The target is a DUF7053 domain-containing protein from Atheliaceae.

Target sequence: MSFLYSTHAVQKRTLLPAGTTRETALAALHNHRLLIKLNPLVVSCDPISDSACGSTRCYDIEDRIYLLPGKLWPSAVRYTGDFTDEVDGVRVVTHAPMGFEGRAKWSVEEVEGALAIVEDATLRCPVFLMPFIKATSKSSHDKMHASLTEKIEKQEVHD

Starting nanobody, numbered sequentially along the chain: QVQLVESGGGLVQAGDSLRLSCAASGLTLSSSVNGWFRQAPGREREFVASISTSGTTTYGTDSVKGRFAISRDNAKNTMYLQMNSLKPEDTAVYYCAAVFLGSGFVAKEYWGQGTQVTVSS

Here is the predicted structure of the unmutated complex.
Amino acid sequence: MSFLYSTHAVQKRTLLPAGTTRETALAALHNHRLLIKLNPLVVSCDPISDSACGSTRCYDIEDRIYLLPGKLWPSAVRYTGDFTDEVDGVRVVTHAPMGFEGRAKWSVEEVEGALAIVEDATLRCPVFLMPFIKATSKSSHDKMHASLTEKIEKQEVHD
Amino acid sequence: QVQLVESGGGLVQAGDSLRLSCAASGLTLSSSVNGWFRQAPGREREFVASISTSGTTTYGTDSVKGRFAISRDNAKNTMYLQMNSLKPEDTAVYYCAAVFLGSGFVAKEYWGQGTQVTVSS
Repeated sequence: MSFLYSTHAVQKRTLLPAGTTRETALAALHNHRLLIKLNPLVVSCDPISDSACGSTRCYDIEDRIYLLPGKLWPSAVRYTGDFTDEVDGVRVVTHAPMGFEGRAKWSVEEVEGALAIVEDATLRCPVFLMPFIKATSKSSHDKMHASLTEKIEKQEVHD
Repeated sequence: QVQLVESGGGLVQAGDSLRLSCAASGLTLSSSVNGWFRQAPGREREFVASISTSGTTTYGTDSVKGRFAISRDNAKNTMYLQMNSLKPEDTAVYYCAAVFLGSGFVAKEYWGQGTQVTVSS
């Protein structure tokens, strides 16, 4: 089955609370399981061996979705995420069914004495899904940034 | 069990209209992105039209936009494709689909079996 594909881009910057250290922020971005579980639908994430180069780690991830309202008729979706740590953050490549491909760079940035988390991301998906993706993109990324910031603030950044 | 069943296809002449139906059971169409696709012999399946959970519609090409209209009746759990001013190039098997998006980047897709539309000149 083939589709026409298109790409949606997101760039979001989120200020971290005063007093946050760069070390704590980077620890969060280098904690791959923490990042994966920012998606509340995730029910498992298991490392896959085979990173042949450097600091890339691959994970097999499973989400639970529902086919009926009210969290009824659960179903599973499996996808992969490849995480490559960098000095200032992490790069992530995600592959999911229907040819979805996500690419993201998360980084810690200092602006005027404050730290921020910066996300630069693209999602390639079938074109007929793009209106839905665009309609939900802001809310989804806002929730991820809020959850990540909360973990950093509470220093819950290590396994 | 999840099932999507298309109906309403057939043989028509150029300029005619047809309405396709897609009845769903085992899932709620309004909780998913719904779409119509078509596949002509020797060609890849192509996107025709979609309707989002909120009712926003999208069409695959300008020639389809303006001739075809997608709609959904939530009470009947059925979606439709109204096809007007049909042309021989619209000849294809038409498939309906329902696609559930979890976190906005993860999908589970369900497809119907297809209904044949043939437009003679």

All structures and binding outcomes here are computed predictions, and none comes from an assay.

Put simply, Thr28Phe in CDR1 together with Lys108Leu in CDR3 is predicted to make the binder stick less tightly than the parent sequence, the best design so far. In the parent, Thr28 forms a backbone-to-backbone hydrogen bond with target Leu67, and Lys108 grazes target Ile65, Ser75, Ala76 and Val77. The variant cannot be placed reliably on the target, so neither change can be singled out. Both are dropped.

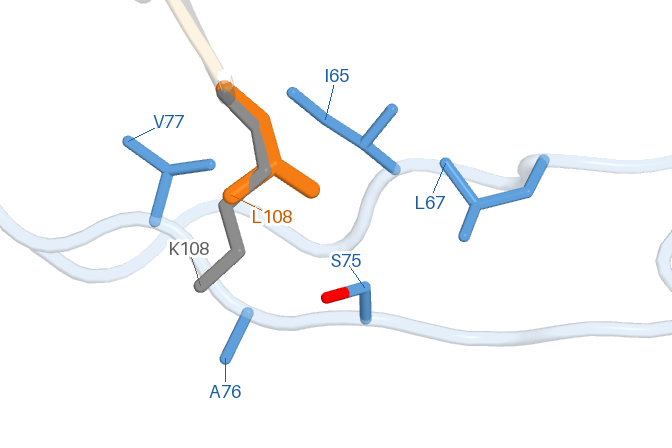
Lys108Leu near target Ile65, Ser75 and Val77, with the old side chain in gray, the new one in orange and target residues in blue. Dashes in these pictures mark polar contacts in a single prediction; only those that persist from model to model count as bonds in the text.

Relative to the parent sequence, Leu101Tyr in CDR3 seems to disfavor the modelled complex. Leu101 rests against target Phe132, whereas the tyrosine variant has no dependable binding position from which to read new contacts. Leucine stays.

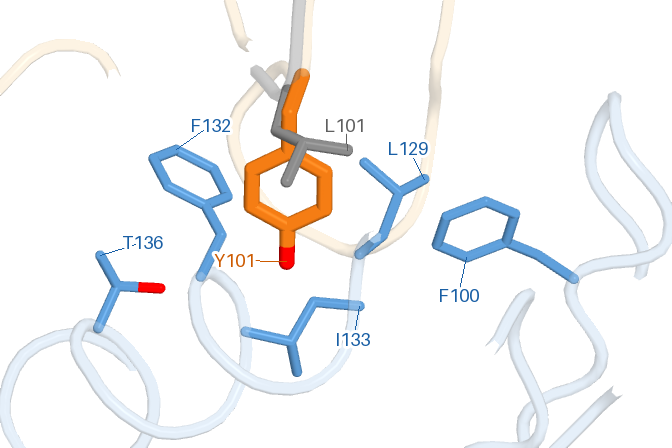
Leu101Tyr beside target Phe100, Leu129, Phe132 and Ile133.

Following Leu101Phe, the target is expected to be bound far better than by the parent sequence. Where leucine reaches only target Phe132, phenylalanine also meets target Phe100, Leu129 and Ile133, and binder Lys108 now settles against target Val77. The ring probably fills this hydrophobic pocket more completely. Since tyrosine differs only by a hydroxyl, the pocket may lack room or a polar partner for that group. Leu101Phe is carried forward.

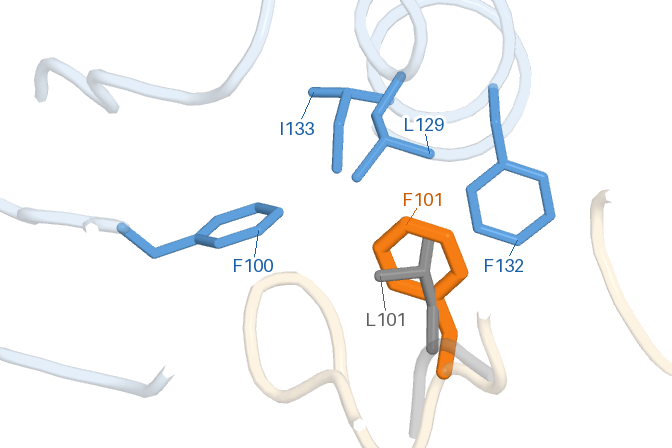
Leu101Phe with target Phe100, Leu129, Phe132 and Ile133.

The Phe101Lys variant is compared with the new parent sequence, and its predicted binding is judged far worse. Lysine still lies against target Phe132 and Ile133 but gives up target Phe100 and Leu129, and binder Tyr110 loses its hydrogen bond to target Ser75. A flexible, charged chain is likely a poor substitute for a ring among these nonpolar residues. Phe101 stays.

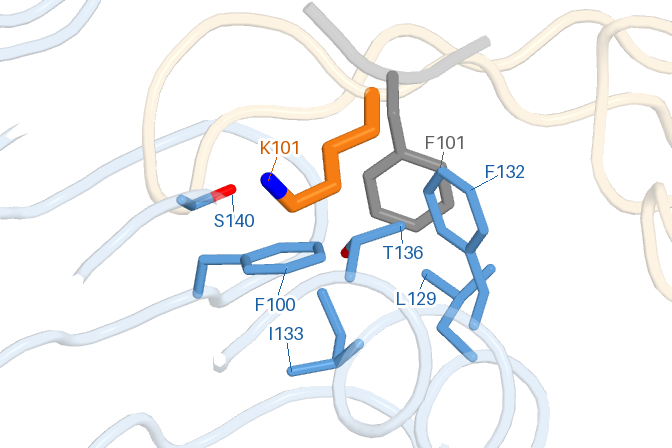
Phe101Lys among target Phe100, Leu129, Phe132 and Ile133.

In short, Tyr110Trp in CDR3 is predicted to make the binder hold the target much less tightly. Both rings contact target Leu67, but tryptophan lacks the hydrogen bond that tyrosine makes to target Ser75. The binder also shifts: its Thr28 trades the backbone bond with target Leu67 for contact with Pro69, and its Phe37 and Val99 reach target Phe132. Binder Val33 leaves target Leu129, and binder Arg45 leaves target Met1. The larger ring may force a poorer overall fit, and the change is discarded.

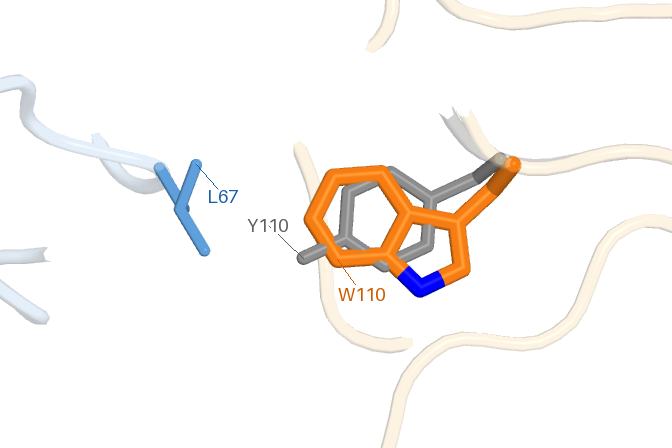
Tyr110Trp beside target Leu67, with the old binder laid onto the new pose.

Against the parent sequence, the CDR3 pair Phe105Ile and Ala107Arg appears to disfavor complex formation in the prediction. Phe105 contacts target Thr94, Ala96, Phe100 and Leu123, of which isoleucine keeps only Phe100. Arg107 exchanges alanine's contact with target Phe100 for target Asp63, Ile65, Val77 and Tyr79, with a salt bridge to Asp63 and a hydrogen bond to Tyr79.

Elsewhere, binder Ser52, Phe100 and Val106 pick up target Phe132, Ile65 and Pro97, respectively, while binder Val33, Val99 and Phe101 lose target Leu129, Phe128 and Phe100. The lost hydrophobic packing may outweigh the new polar bonds, though the two changes cannot be separated. Neither is kept.

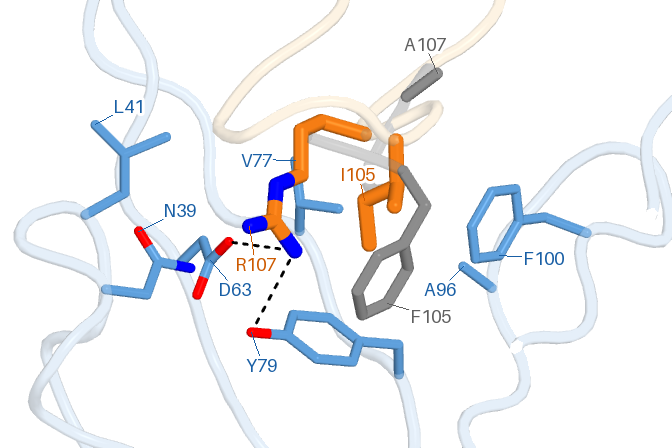
Phe105Ile and Ala107Arg with target Asp63, Val77, Tyr79, Ala96 and Phe100.

After Val33Leu in CDR1, the target is expected to be bound far worse than by the parent sequence. Valine sits against target Leu129 and Phe132, but leucine only brushes Leu129, and binder Phe101 loses target Ile133. The longer side chain seems to fit badly and disturb the neighboring pocket. Val33 is retained.

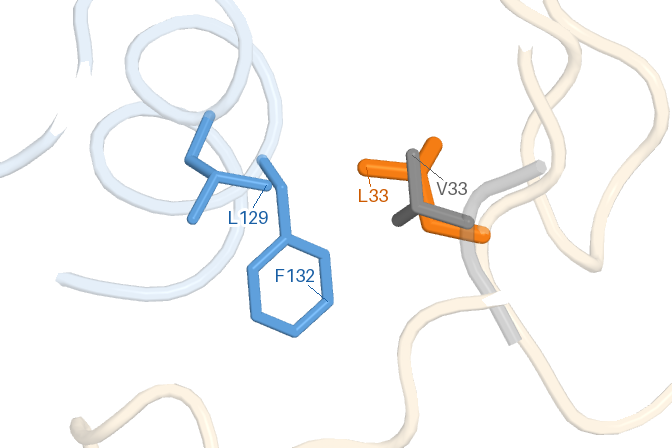
Val33Leu beside target Leu129 and Phe132.

The Phe101Asp variant is assessed against the parent sequence, and its computed binding is far worse. The ring's contacts with target Phe100, Leu129, Phe132 and Ile133 give way to a complex too uncertain to interpret. As with lysine, burying a charge here is probably costly, and aspartate offers even less nonpolar surface. The parent is unchanged.

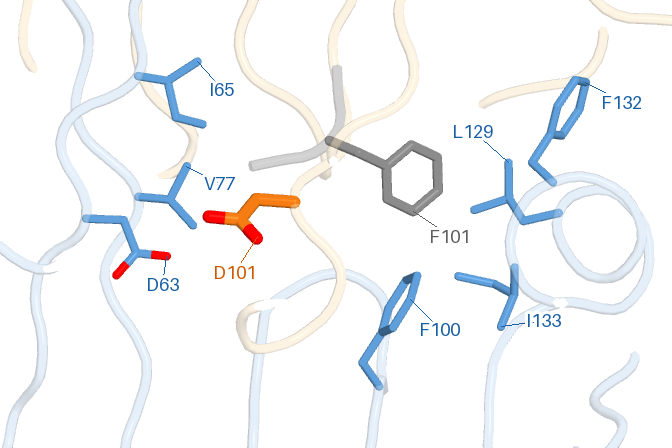
Phe101Asp with target residues including Phe100, Leu129, Phe132 and Ile133.

Put simply, Ser103Pro with Tyr110Arg, both in CDR3, is predicted to make the binder stick much less tightly. In the parent sequence, Ser103 touches and hydrogen-bonds to target Asn39, while Tyr110 engages target Leu67 and Ser75. The variant has no reliable placement. Both hydroxyls are gone and proline constrains the loop, so either change could be responsible. Both are dropped.

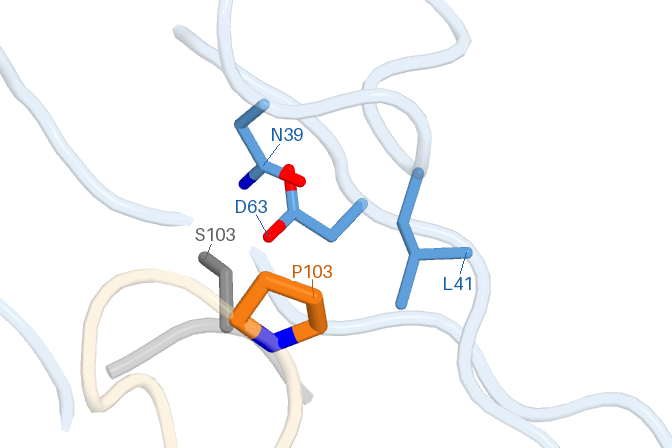
Ser103Pro near target Asn39, Leu41 and Asp63.

Relative to the parent sequence, Phe100Pro in the binder's CDR3 seems to strongly disfavor the modelled complex. The phenylalanine leans on target Leu67, and with proline the binder's position becomes uncertain. Losing the ring, or restricting the backbone next to binder Phe101, could explain this. Phenylalanine stays.

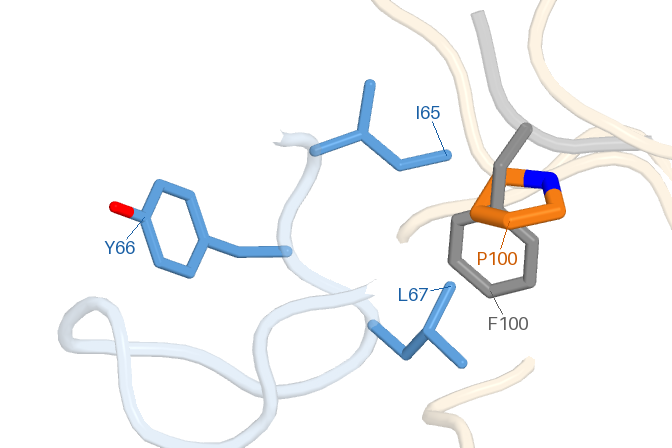
Binder Phe100Pro near target Ile65, Tyr66 and Leu67, with the variant laid onto the earlier design's pose.

Following Ser52Asp in CDR2 and Phe105Asp in CDR3, the target is expected to be bound better than by the parent sequence. Ser52 has no consistent partner, and Asp52 only grazes target Phe132. Of phenylalanine's contacts with target Thr94, Ala96, Phe100 and Leu123, Asp105 retains just Leu123. These contacts do not explain the gain, and neither change can be credited alone. Both enter the parent sequence.

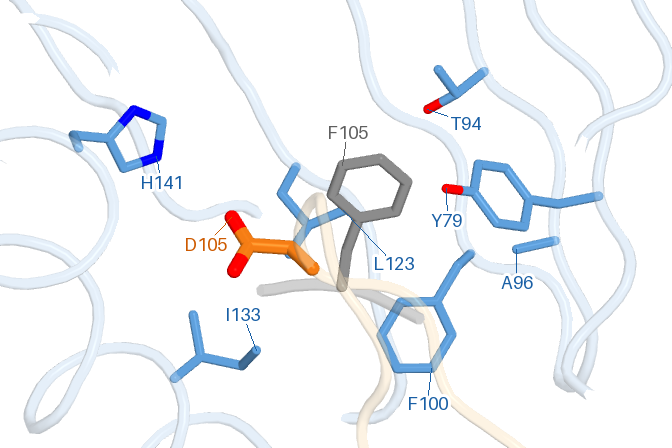
Phe105Asp with target Tyr79, Thr94, Ala96, Phe100 and Leu123.

The Ser103Asp variant is compared with this updated parent, and its predicted binding is judged far worse. Ser103 now lies against target Asn39 and hydrogen-bonds to target Asp63, including through the backbone. The variant yields no trustworthy complex, but repulsion between the new carboxylate and target Asp63 is a plausible cause. Serine is kept.

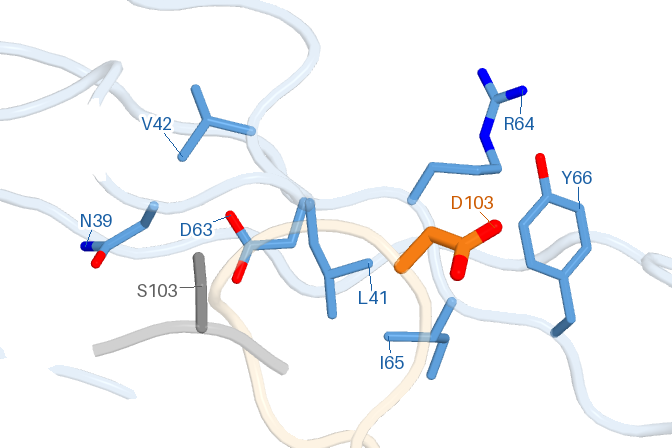
Ser103Asp near target Asn39, Leu41 and Asp63, with the variant laid onto the earlier design's pose.

In plain terms, Asp105Glu is predicted to make the binder grip the target much less tightly. Asp105 contacts target Leu123, while the glutamate variant finds no well-defined position. The charge is the same, so the extra methylene may misplace the carboxylate or alter the loop's preferred shape. Asp105 stays.

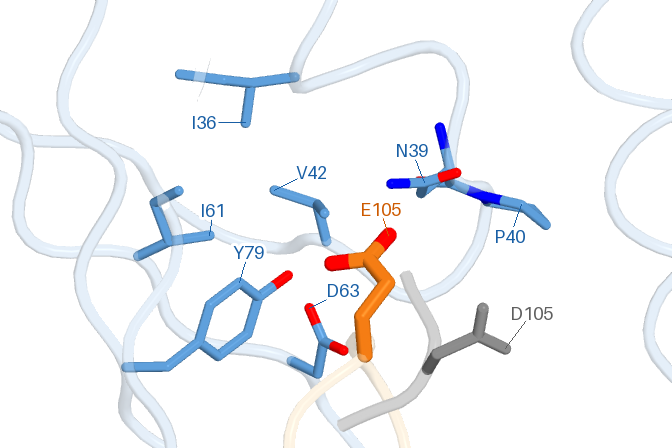
Asp105Glu near target Asn39, Asp63 and Tyr79, with the variant laid onto the earlier design's pose.

Compared with the parent sequence, Phe101Tyr appears to strongly disfavor complex formation in the prediction. Phenylalanine nestles among target Phe100, Leu129, Phe132 and Ile133, and tyrosine again leaves the binder without a dependable placement. This comparison isolates the hydroxyl, supporting the idea that the pocket accommodates it poorly. Phe101 remains.

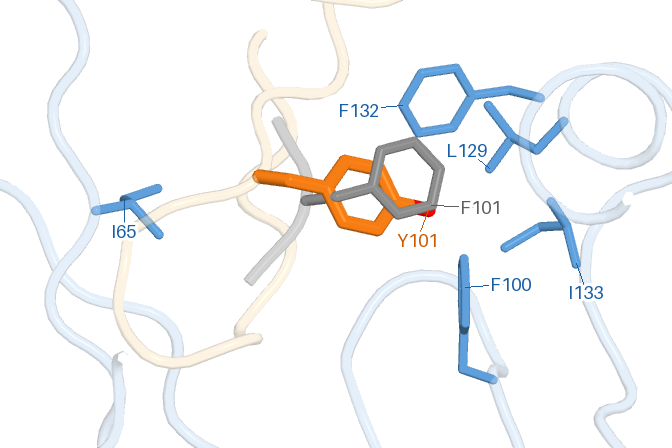
Phe101Tyr among target Phe100, Leu129, Phe132 and Ile133, with the variant laid onto the earlier design's pose.

With Leu27Tyr in CDR1, the target is expected to be bound far worse than by the parent sequence. Leucine presses against target Leu67, whereas tyrosine only skims Leu67 and Leu68. Binder Glu44 gains contact with target Ser2, but the backbone bond between binder Thr28 and target Leu67 is lost. The bulkier ring may pull CDR1 away from this target loop. The change is discarded.

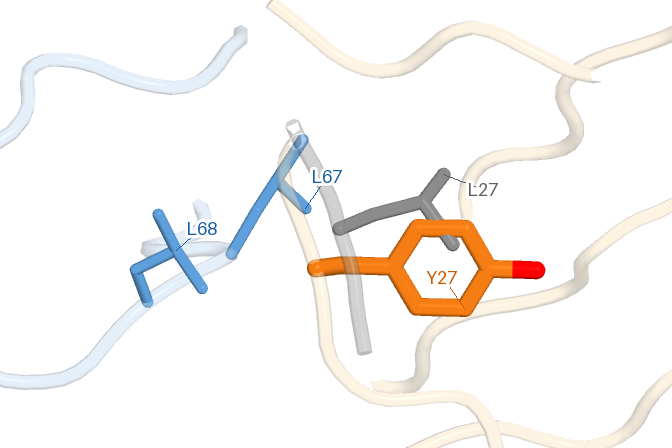
Leu27Tyr beside target Leu67 and Leu68, with the old binder laid onto the new pose.

The Gly102Ala variant, in CDR3, is weighed against the parent sequence, and its predicted binding is judged better. Glycine scarcely reaches target Leu41, Asp63 and Ile65, while alanine sits against Asp63. Binder Asp52 also closes onto target Phe132. The methyl may fill a small gap or steady the loop next to binder Phe101. Gly102Ala is carried forward.

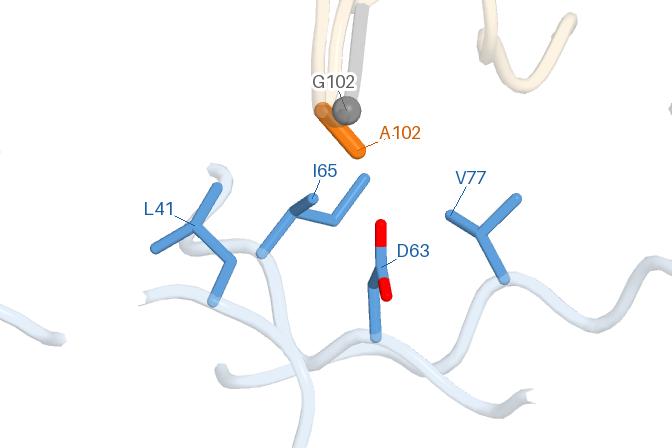
Gly102Ala with target Leu41, Asp63, Ile65 and Val77.

Put simply, Val33Thr is predicted to make the binder stick much less tightly. Threonine keeps target Leu129 but swaps target Phe132 for Phe128, and binder Asp52 loses Phe132 as well. The two side chains are similar in shape, so a hydroxyl in nonpolar surroundings is the likely cost. Together with Val33Leu, this suggests that both size and polarity matter here. Valine stays.

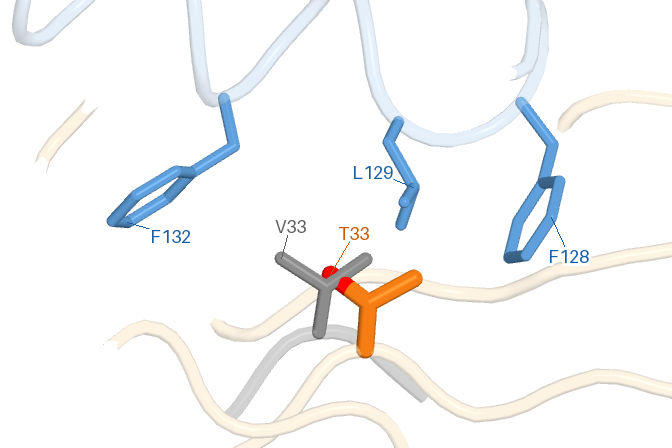
Val33Thr beside target Phe128, Leu129 and Phe132.

The best design overall carries Ser52Asp, Leu101Phe, Gly102Ala and Phe105Asp. It is predicted to bind far better than the starting nanobody, and its interface is modelled with confidence.

Final sequence: QVQLVESGGGLVQAGDSLRLSCAASGLTLSSSVNGWFRQAPGREREFVASIDTSGTTTYGTDSVKGRFAISRDNAKNTMYLQMNSLKPEDTAVYYCAAVFFASGDVAKEYWGQGTQVTVSS

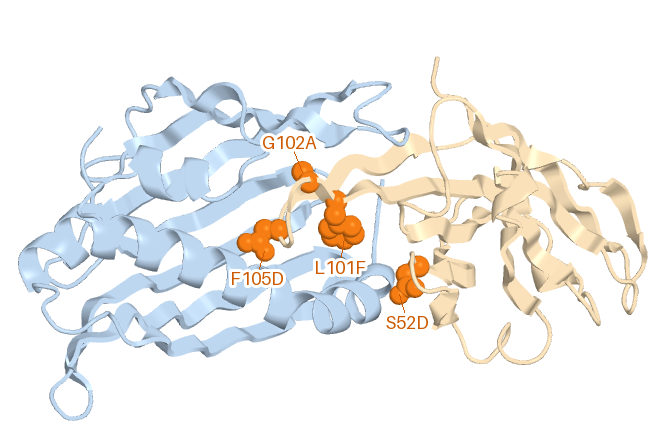
The whole final complex, with the target in pale blue, the binder in pale orange and side chains that differ from the start as orange spheres.

The predictions favor a binder that fits closely fashioned nonpolar side chains into the patch formed by target Phe100, Leu129, Phe132 and Ile133. Binder position 101 does best with phenylalanine, ahead of leucine, tyrosine, lysine or aspartate. Nearby, position 33 favors valine over a longer or more polar residue.

Around target Leu67, the favored arrangement has binder Leu27, Phe100 and Tyr110 making contact, with the Thr28 backbone bond and the hydrogen bond from Tyr110 to target Ser75 intact. Near target Asp63, small uncharged binder residues fare best: alanine at 102 and serine at 103. The aspartates at binder 52 and 105 are supported as a pair, and glutamate is a poor replacement at 105. Binder Val99, Val106 and the framework aromatics Phe37, Phe47 and Trp111 add hydrophobic contacts, though no variant tests them.

The predictions argue against charge or hydroxyls in the hydrophobic patch, extra bulk at binder 27, 33 or 110, proline at binder 100, and an acid at binder 103. They also suggest that a new salt bridge is no guarantee of improvement when existing packing is lost along the way.